Minibinder design against an MmgE/PrpD family protein

Target, from a Deltaproteobacteria bacterium: MPDVLHVPPHTEGLTEDQVGDIGLMGLCAFAAGDNVMTGLCARALNPNITTSQRDWARVMLLAALDHLRSSPPPAPTITAKITARGPRSTVPNNAGAVDATVYVDGRHVGDCTLLPRQYDGRLDVWGELDHWADDSLRTALDAGTLSADDVVEAVIAADR

Starting binder, 64 residues: MSEKLRYGIDLFVTYGIYKDYYDELKENGVDDDSEEVKELRKKMQEIKEEIKKLKPEIEKELNQ

Folding the sequences together gives this model.
Amino acid sequence: MPDVLHVPPHTEGLTEDQVGDIGLMGLCAFAAGDNVMTGLCARALNPNITTSQRDWARVMLLAALDHLRSSPPPAPTITAKITARGPRSTVPNNAGAVDATVYVDGRHVGDCTLLPRQYDGRLDVWGELDHWADDSLRTALDAGTLSADDVVEAVIAADR
Amino acid sequence: MSEKLRYGIDLFVTYGIYKDYYDELKENGVDDDSEEVKELRKKMQEIKEEIKKLKPEIEKELNQ
């Protein structure tokens, strides 16, 4: 396989910091599956489209960024409530098992069961996603509303 | 800017160029089974996998 073609960004009309910001945002949006933001960032730096197309993407992108910076949404609060432990849990044959309900900004998003890791006893996810998360929680995780790490931290904090 | 982040940006720009070409081919009715579309999808997937390898660096930069 030949090396991946390395086409540098089109930087005319942008400061070095703006190129870096757009590029980083594009990489993050791409990794997160945000197709709209990915497209705007890619076209803003694309040397193979017209200046008008590039400028339109840059205007849309910078307006979106300015809107977020001017009125950023507050970070969501992820919390949990313990509903059962050990023999009364969904995994009754594990004495350290913990069932919990999970909330985003006070709204119930789903339920889970976490197990202690054998090495250190820290509660963690286990098995396949459908083993520890109910359908609603899986939908929220797949949508990116919260991460598995958010769930674990919230349950651990509630288990304190 | 770190060299890995610069490399990631170059990959991202290249992906965008391939994506625009892919969209043009589809708009013009080129068959998904054509060698041109198949090669383009392969290149796009390869770039996607490289960007996934850069994810820890991306998250590090975003959290600053």

The site combined the target's N-terminal loop (Leu5 to Pro9), a largely hydrophobic helical surface (Gly23 to Leu45) and the loop beginning at Asn46. The binder's first helix supplied most of the starting contacts, while its second covered target Leu27 and Phe30. All structures and binding outcomes here were computed, not measured. Each trial made replacements in the incumbent, the best binder up to that point.

Trial 1. Gly8→His + Tyr22→Asp + Leu62→Lys altered both helices. Gly8 had grazed target Leu27, Leu62 had grazed Leu24 and Cys28, and Tyr22 had no lasting contact. Predicted affinity stayed level, and the incumbent was kept. His8 and Lys62 settled against target Leu27 and Leu24, respectively, without a net benefit.

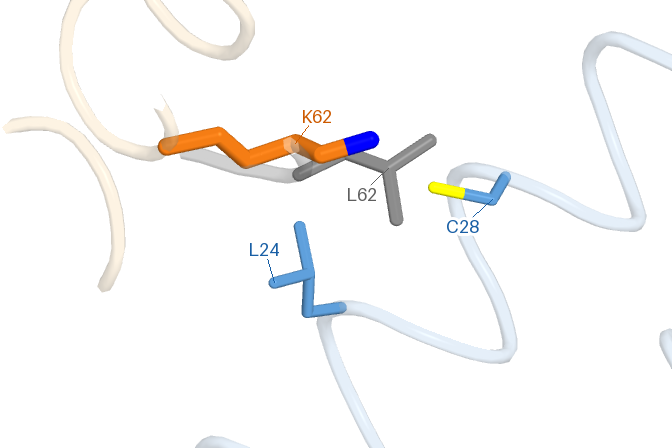
Leu62→Lys near target Leu24 and Cys28, with the old binder overlaid on the new pose (old side chain gray, new orange, target blue). The close-ups each come from a single predicted structure, whose polar contacts are dashed; only those that persist from model to model count as bonds in the text.

Trial 2. Tyr7→Thr + Ile9→Leu + Ile51→Tyr changed first-helix contacts with target His6 (Tyr7) and Pro9 and Gly23 (Ile9), and a second-helix contact with Leu27 and Phe30. The result was much weaker predicted binding. No reliable pose emerged, so the cause could not be located.

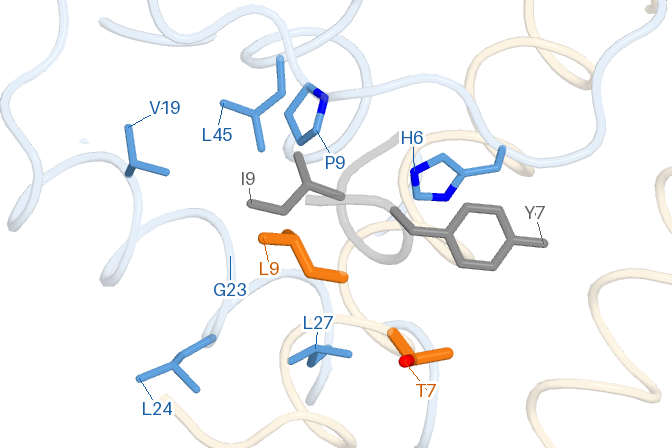
Ile9→Leu and Tyr7→Thr, with target residues including His6, Pro9 and Gly23.

Trial 3. Ile9→Leu + Thr14→Ile + Asp20→Arg lay along the first helix. Ile9 had met target Pro9 and Gly23, Thr14 had hydrogen-bonded to the Leu5 and Val7 backbone, and Asp20 had paired with Arg43 and Asn46. Grafting these onto the incumbent greatly loosened its modelled grip. The variant could not be placed with confidence; losing the threonine hydroxyl was one plausible cause.

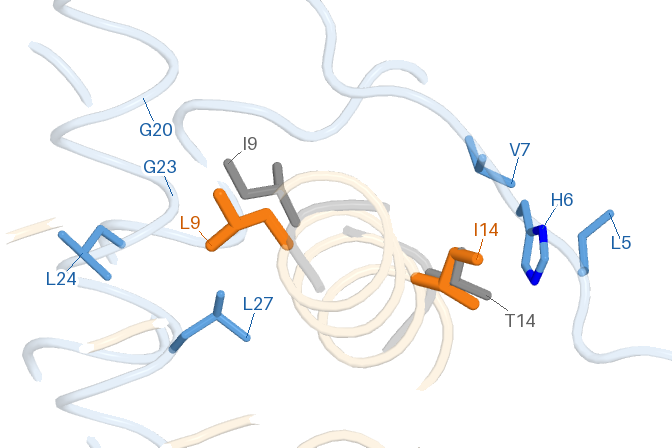
Ile9→Leu and Thr14→Ile overlaid on the earlier pose, near target Leu5, Val7 and Gly23.

Trial 4. Asp32→Glu lengthened a loop residue with no stable target contact. Of incumbent and variant, neither was the better predicted binder. Glu32 also stayed off the target. Binder Thr14 lost its contacts with target Leu5, apparently at little cost.

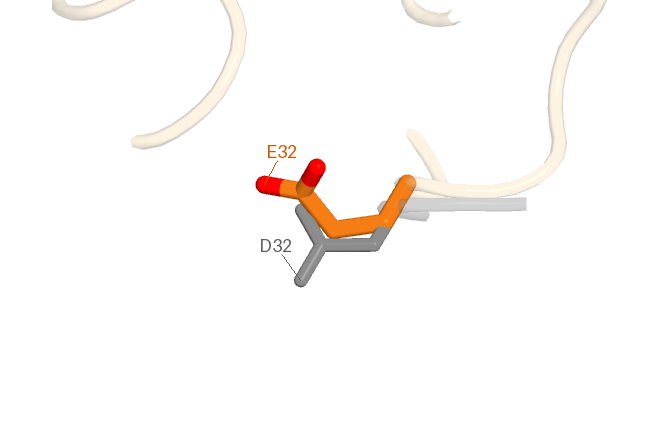
Asp32→Glu, with no target residue close enough to show.

Trial 5. Asp20→Asn + Lys60→Glu neutralized the aspartate that formed a salt bridge with target Arg43 and a hydrogen bond with Asn46, and reversed a second-helix charge outside the interface. The computed influence on binding was neutral. Asn20 only brushed target Asn46 and Ile49, suggesting that the salt bridge had contributed little.

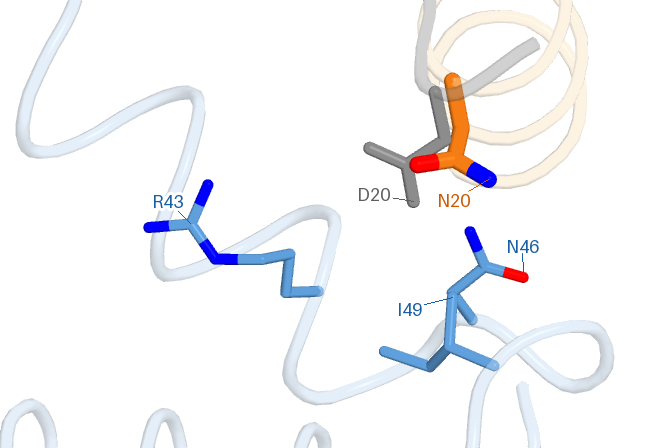
Asp20→Asn beside target Arg43, Asn46 and Ile49.

Trial 6. Asp20→Pro + Tyr21→Leu replaced the same partner of target Arg43 and Asn46, plus its noncontacting neighbor. Expected affinity held level. Neither new residue engaged the target, and other contacts shifted along its N-terminal loop. Asp20 again looked dispensable.

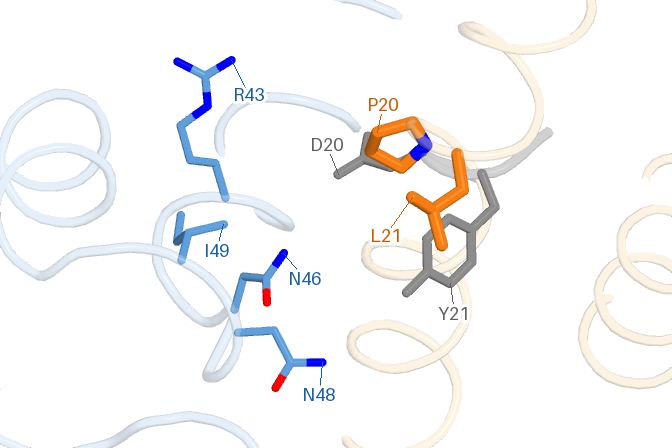
Asp20→Pro and Tyr21→Leu near target Arg43, Asn46, Asn48 and Ile49.

Trial 7. Tyr18→Val + Tyr21→Gln + Ile58→Met removed two first-helix rings and changed a second-helix contact with target Leu27. Tyr18 had skimmed target Leu5, while Tyr21 had no steady partner. This produced essentially unaltered predicted binding. Val18 and Gln21 stayed off the target, whereas flexible Met58 spread over its Leu24, Leu27 and Cys28.

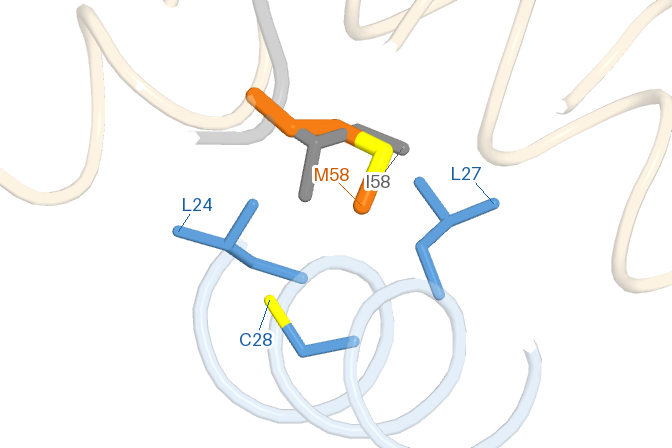
Ile58→Met by target Leu24, Leu27 and Cys28, with the old binder overlaid on the new pose.

Trial 8. Ile17→Met + Ile58→Phe replaced an isoleucine in each helix, the first against target Val7, Pro47 and Asn48, the second against Leu27. Adding them sharply loosened the computed grip and left the pose uncertain. Position 58 had accepted methionine, so the rigid ring or the loss of branched Ile17 may have been responsible.

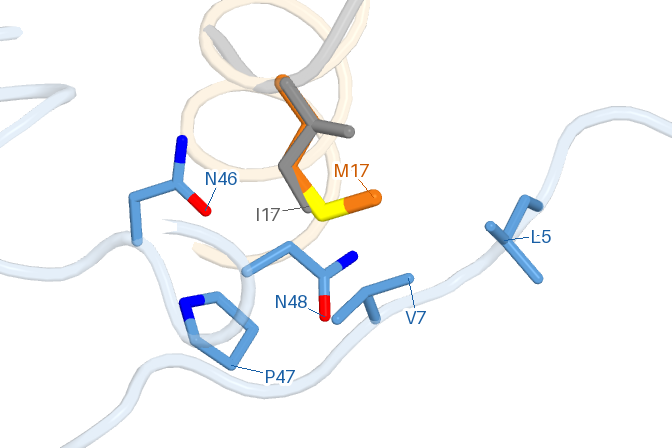
Ile17→Met among target residues including Val7, Pro47 and Asn48.

Trial 9. Ile9→Leu + Phe12→Tyr + Lys48→Ile included the first-helix ring surrounded by target Gly26, Leu27, Thr38, Cys41 and Ala42. Ile9 had touched target Pro9 and Gly23, and Lys48 had touched Phe30. The incumbent was by far the better predicted binder, and the variant had no dependable pose. Burying a hydroxyl could have been costly, but Ile9→Leu, shared with trials 2 and 3, was also suspect.

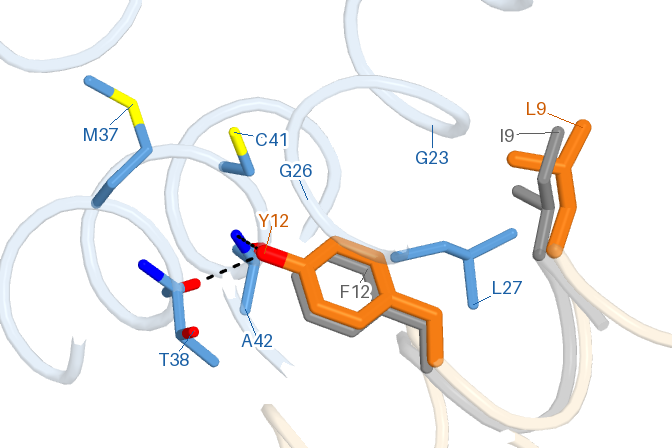
Phe12→Tyr and Ile9→Leu, with target residues including Gly23, Leu27, Thr38 and Cys41.

Trial 10. Tyr15→His + Asp32→Glu + Glu59→Leu changed a first-helix ring resting on target Phe30 and two residues without steady contacts. Together they favored predicted binding, and the variant became the incumbent. His15 still met target Phe30, and Leu59 lightly touched Leu24. Since Asp32→Glu alone had been neutral, the smaller ring or the more hydrophobic second helix probably helped.

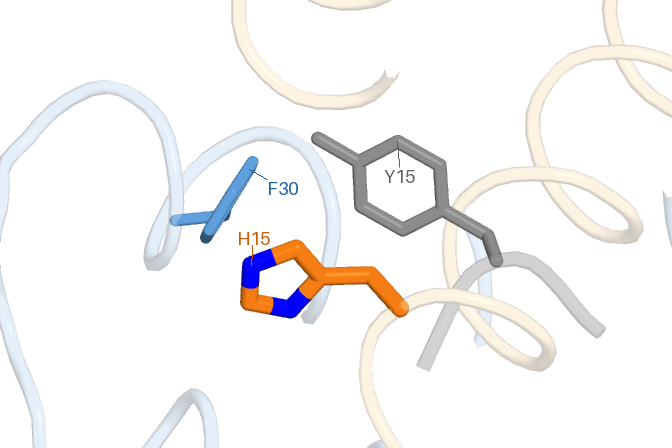
Tyr15→His beside target Phe30.

Trial 11. Gln64→Leu changed the binder's last residue, which had no lasting target contact. Predicted affinity fell. Leu64 made no contact either, but binder Met1 lost a backbone hydrogen bond to target Glu16, and binder Lys55 left target Cys28. The contacts did not explain these indirect effects.

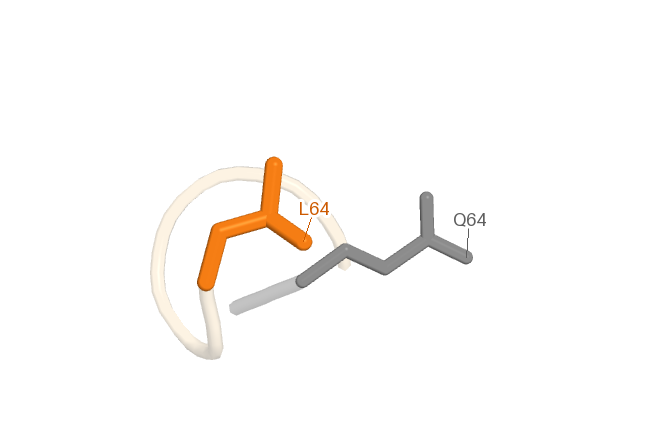
Gln64→Leu, with no target residue in drawing range.

Trial 12. Leu62→Tyr put a ring late in the second helix, where leucine had leaned on target Leu24. Modelled binding came out about the same. Tyr62 kept that contact, suggesting a tolerant edge position.

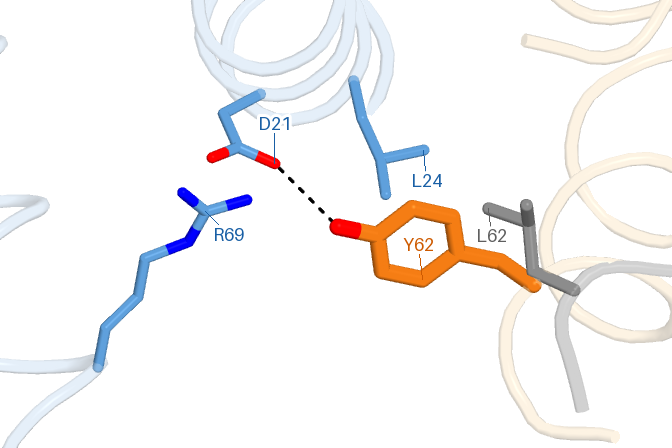
Leu62→Tyr near target Asp21, Leu24 and Arg69, with the old binder overlaid on the new pose.

Trial 13. Glu46→Ala + Lys53→Arg changed two second-helix residues lacking steady target partners. Grafting them on improved the predicted grip, and both were carried forward. Ala46 nestled against target Pro2, while Arg53 remained free. Binder Thr14 regained contact with target Leu5, and binder Tyr18 met Val4 and hydrogen-bonded to the Leu5 backbone. A small, uncharged residue may have let the target's N-terminus approach.

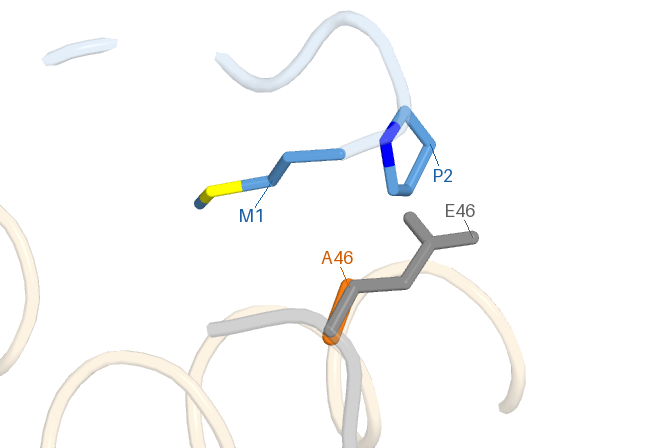
Glu46→Ala beside target Met1 and Pro2.

Trial 14. Lys43→Arg + Leu62→Val altered second-helix contacts with target Val4 and Leu24, respectively. Neither design was the better computed binder, so the incumbent stayed. Val62 held target Leu24, but Arg43 only brushed Met1. Binder Tyr18 lost its new contacts, perhaps offset by Ile9 reaching target Val19.

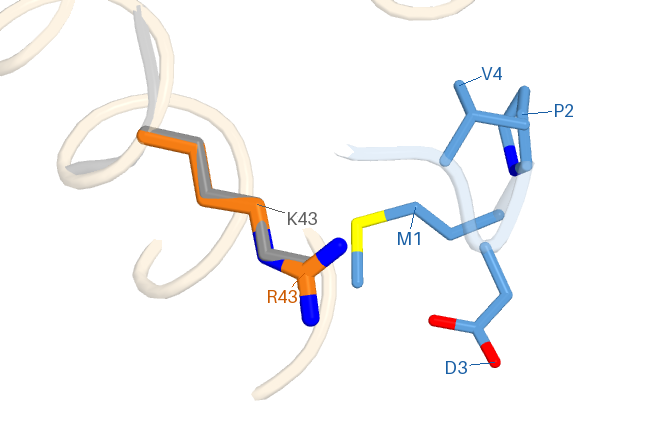
Lys43→Arg near target Met1 to Val4, with the old binder overlaid on the new pose.

Trial 15. Gly8→Trp + His15→Trp + Ala46→Trp enlarged residues facing target Leu27, Phe30 and Pro2, respectively. The set strongly disfavored predicted binding. Each tryptophan reached more of the target, yet hydrogen bonds from binder Met1 to target Glu16 and from binder Thr14 to target Leu5 disappeared. The combined bulk may have shifted the binder out of register.

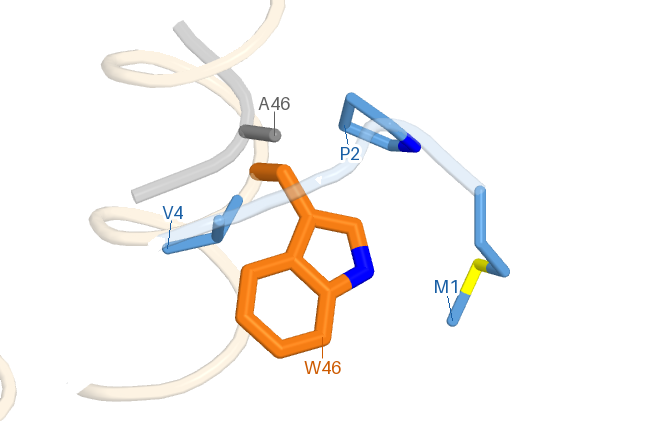
Ala46→Trp by target Met1, Pro2 and Val4.

Trial 16. Thr14→Met + Ile17→Ser + Ile51→Ala replaced the partners of the target's Leu5 and Val7 backbone, its Val7 and Pro47, and its Leu27 and Phe30, in that order. Predicted affinity fell steeply. Met14 touched target Leu5 without hydrogen bonds, Ser17 merely skimmed Asn46 and Asn48, and Ala51 kept only Phe30. Both polar and hydrophobic losses probably contributed.

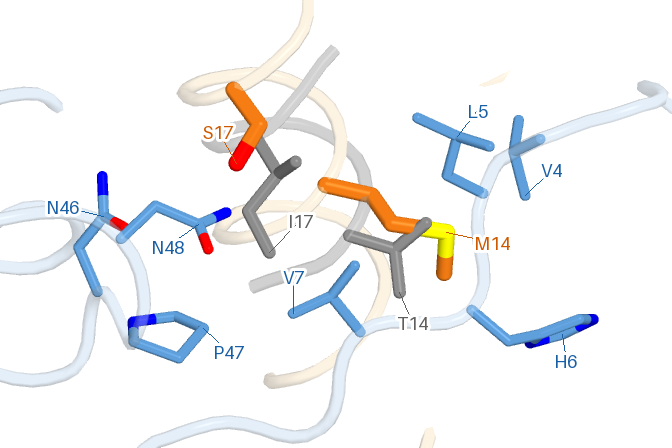
Thr14→Met and Ile17→Ser near target Val4 to Val7 and Asn46 to Asn48.

Trial 17. Leu11→Phe enlarged a first-helix residue in glancing contact with target Met1 and His6. It produced far weaker predicted binding, with no trustworthy pose. The ring may have crowded the target's N-terminal loop or disturbed the binder's own packing.

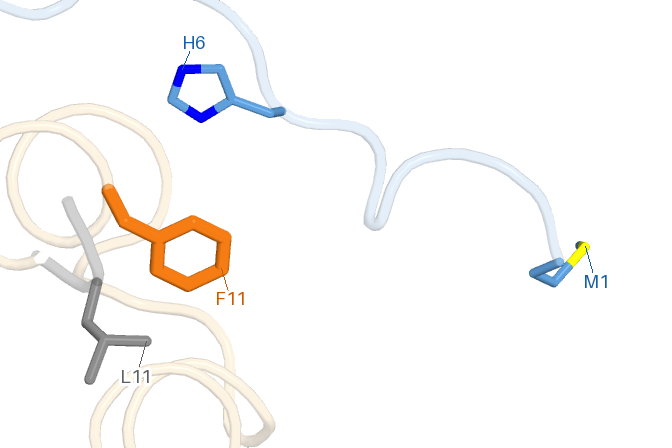
Leu11→Phe near target Met1 and His6.

Trial 18. Lys55→Val shortened a second-helix residue lying against target Cys28 and Ala31. It improved the modelled grip and gave a new incumbent. Val55 met target Leu27 and Ala31, while binder Leu59 reached target Cys28 and binder Ile17 regained Asn48, although Tyr7 left target His6. A compact nonpolar side chain likely suited this hydrophobic patch better than a long charged one.

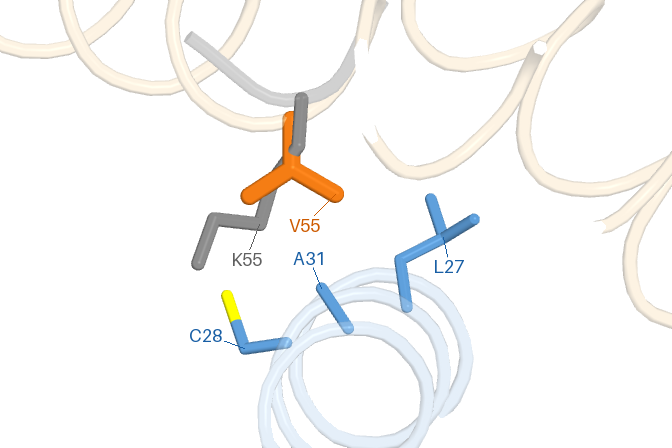
Lys55→Val beside target Leu27, Cys28 and Ala31.

Trial 19. Asp10→Glu + Lys43→Leu + Ile51→Ala spanned both helices. Asp10 had touched target Val7, Lys43 had met Val4 and hydrogen-bonded to the Asp3 backbone, and Ile51 had covered Leu27 and Phe30. Of the two designs, the incumbent was the better predicted binder. Glu10 kept target Val7, but Leu43 disengaged and Ala51 again lost Leu27; either loss could have caused the decline.

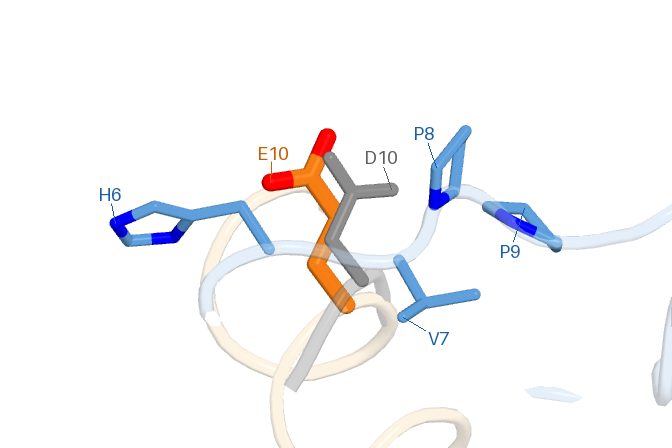
Asp10→Glu near target His6 to Pro9.

The best design came from trial 18 and carried Tyr15→His + Asp32→Glu + Glu46→Ala + Lys53→Arg + Lys55→Val + Glu59→Leu. It was predicted to bind far better than the starting binder, through a confidently modelled interface.

Final sequence: MSEKLRYGIDLFVTHGIYKDYYDELKENGVDEDSEEVKELRKKMQAIKEEIKRLVPEILKELNQ

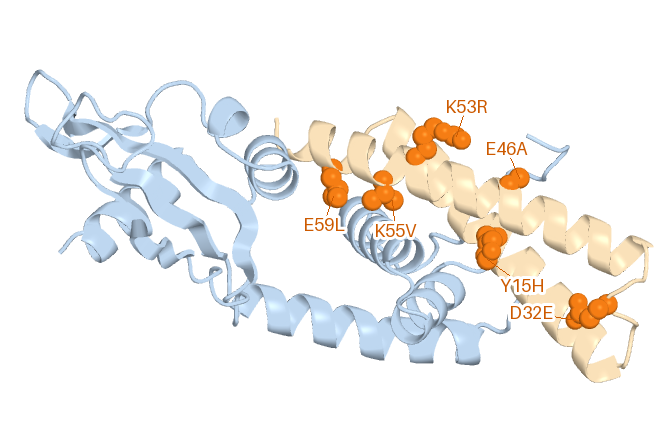
The final complex, with the target pale blue, the binder pale orange and the replaced side chains as orange spheres.

On the binder's first helix, the predictions favored keeping Phe12 among the target's helices, branched hydrophobic Ile9, Val13 and Ile17 against its loops, and Thr14 and Tyr18 for hydrogen bonds to its N-terminal backbone. On the second, they favored nonpolar Ile51, Val55 and Leu59 over target Leu27 to Ala31, a small Ala46 beside target Pro2, and Lys43 reaching the target's Asp3 backbone. Only Val55 was shown to help on its own; the other preferences rested on contacts and combined replacements. Binder positions 20, 21, 32 and 62 tolerated change.

The predictions argued against phenylalanine at binder position 11 and leucine at 64. With less certainty about individual causes, they also disfavored leucine at 9, tyrosine at 12, removing the Thr14 hydroxyl, replacing Ile17 or Ile51, and crowding the interface with tryptophans.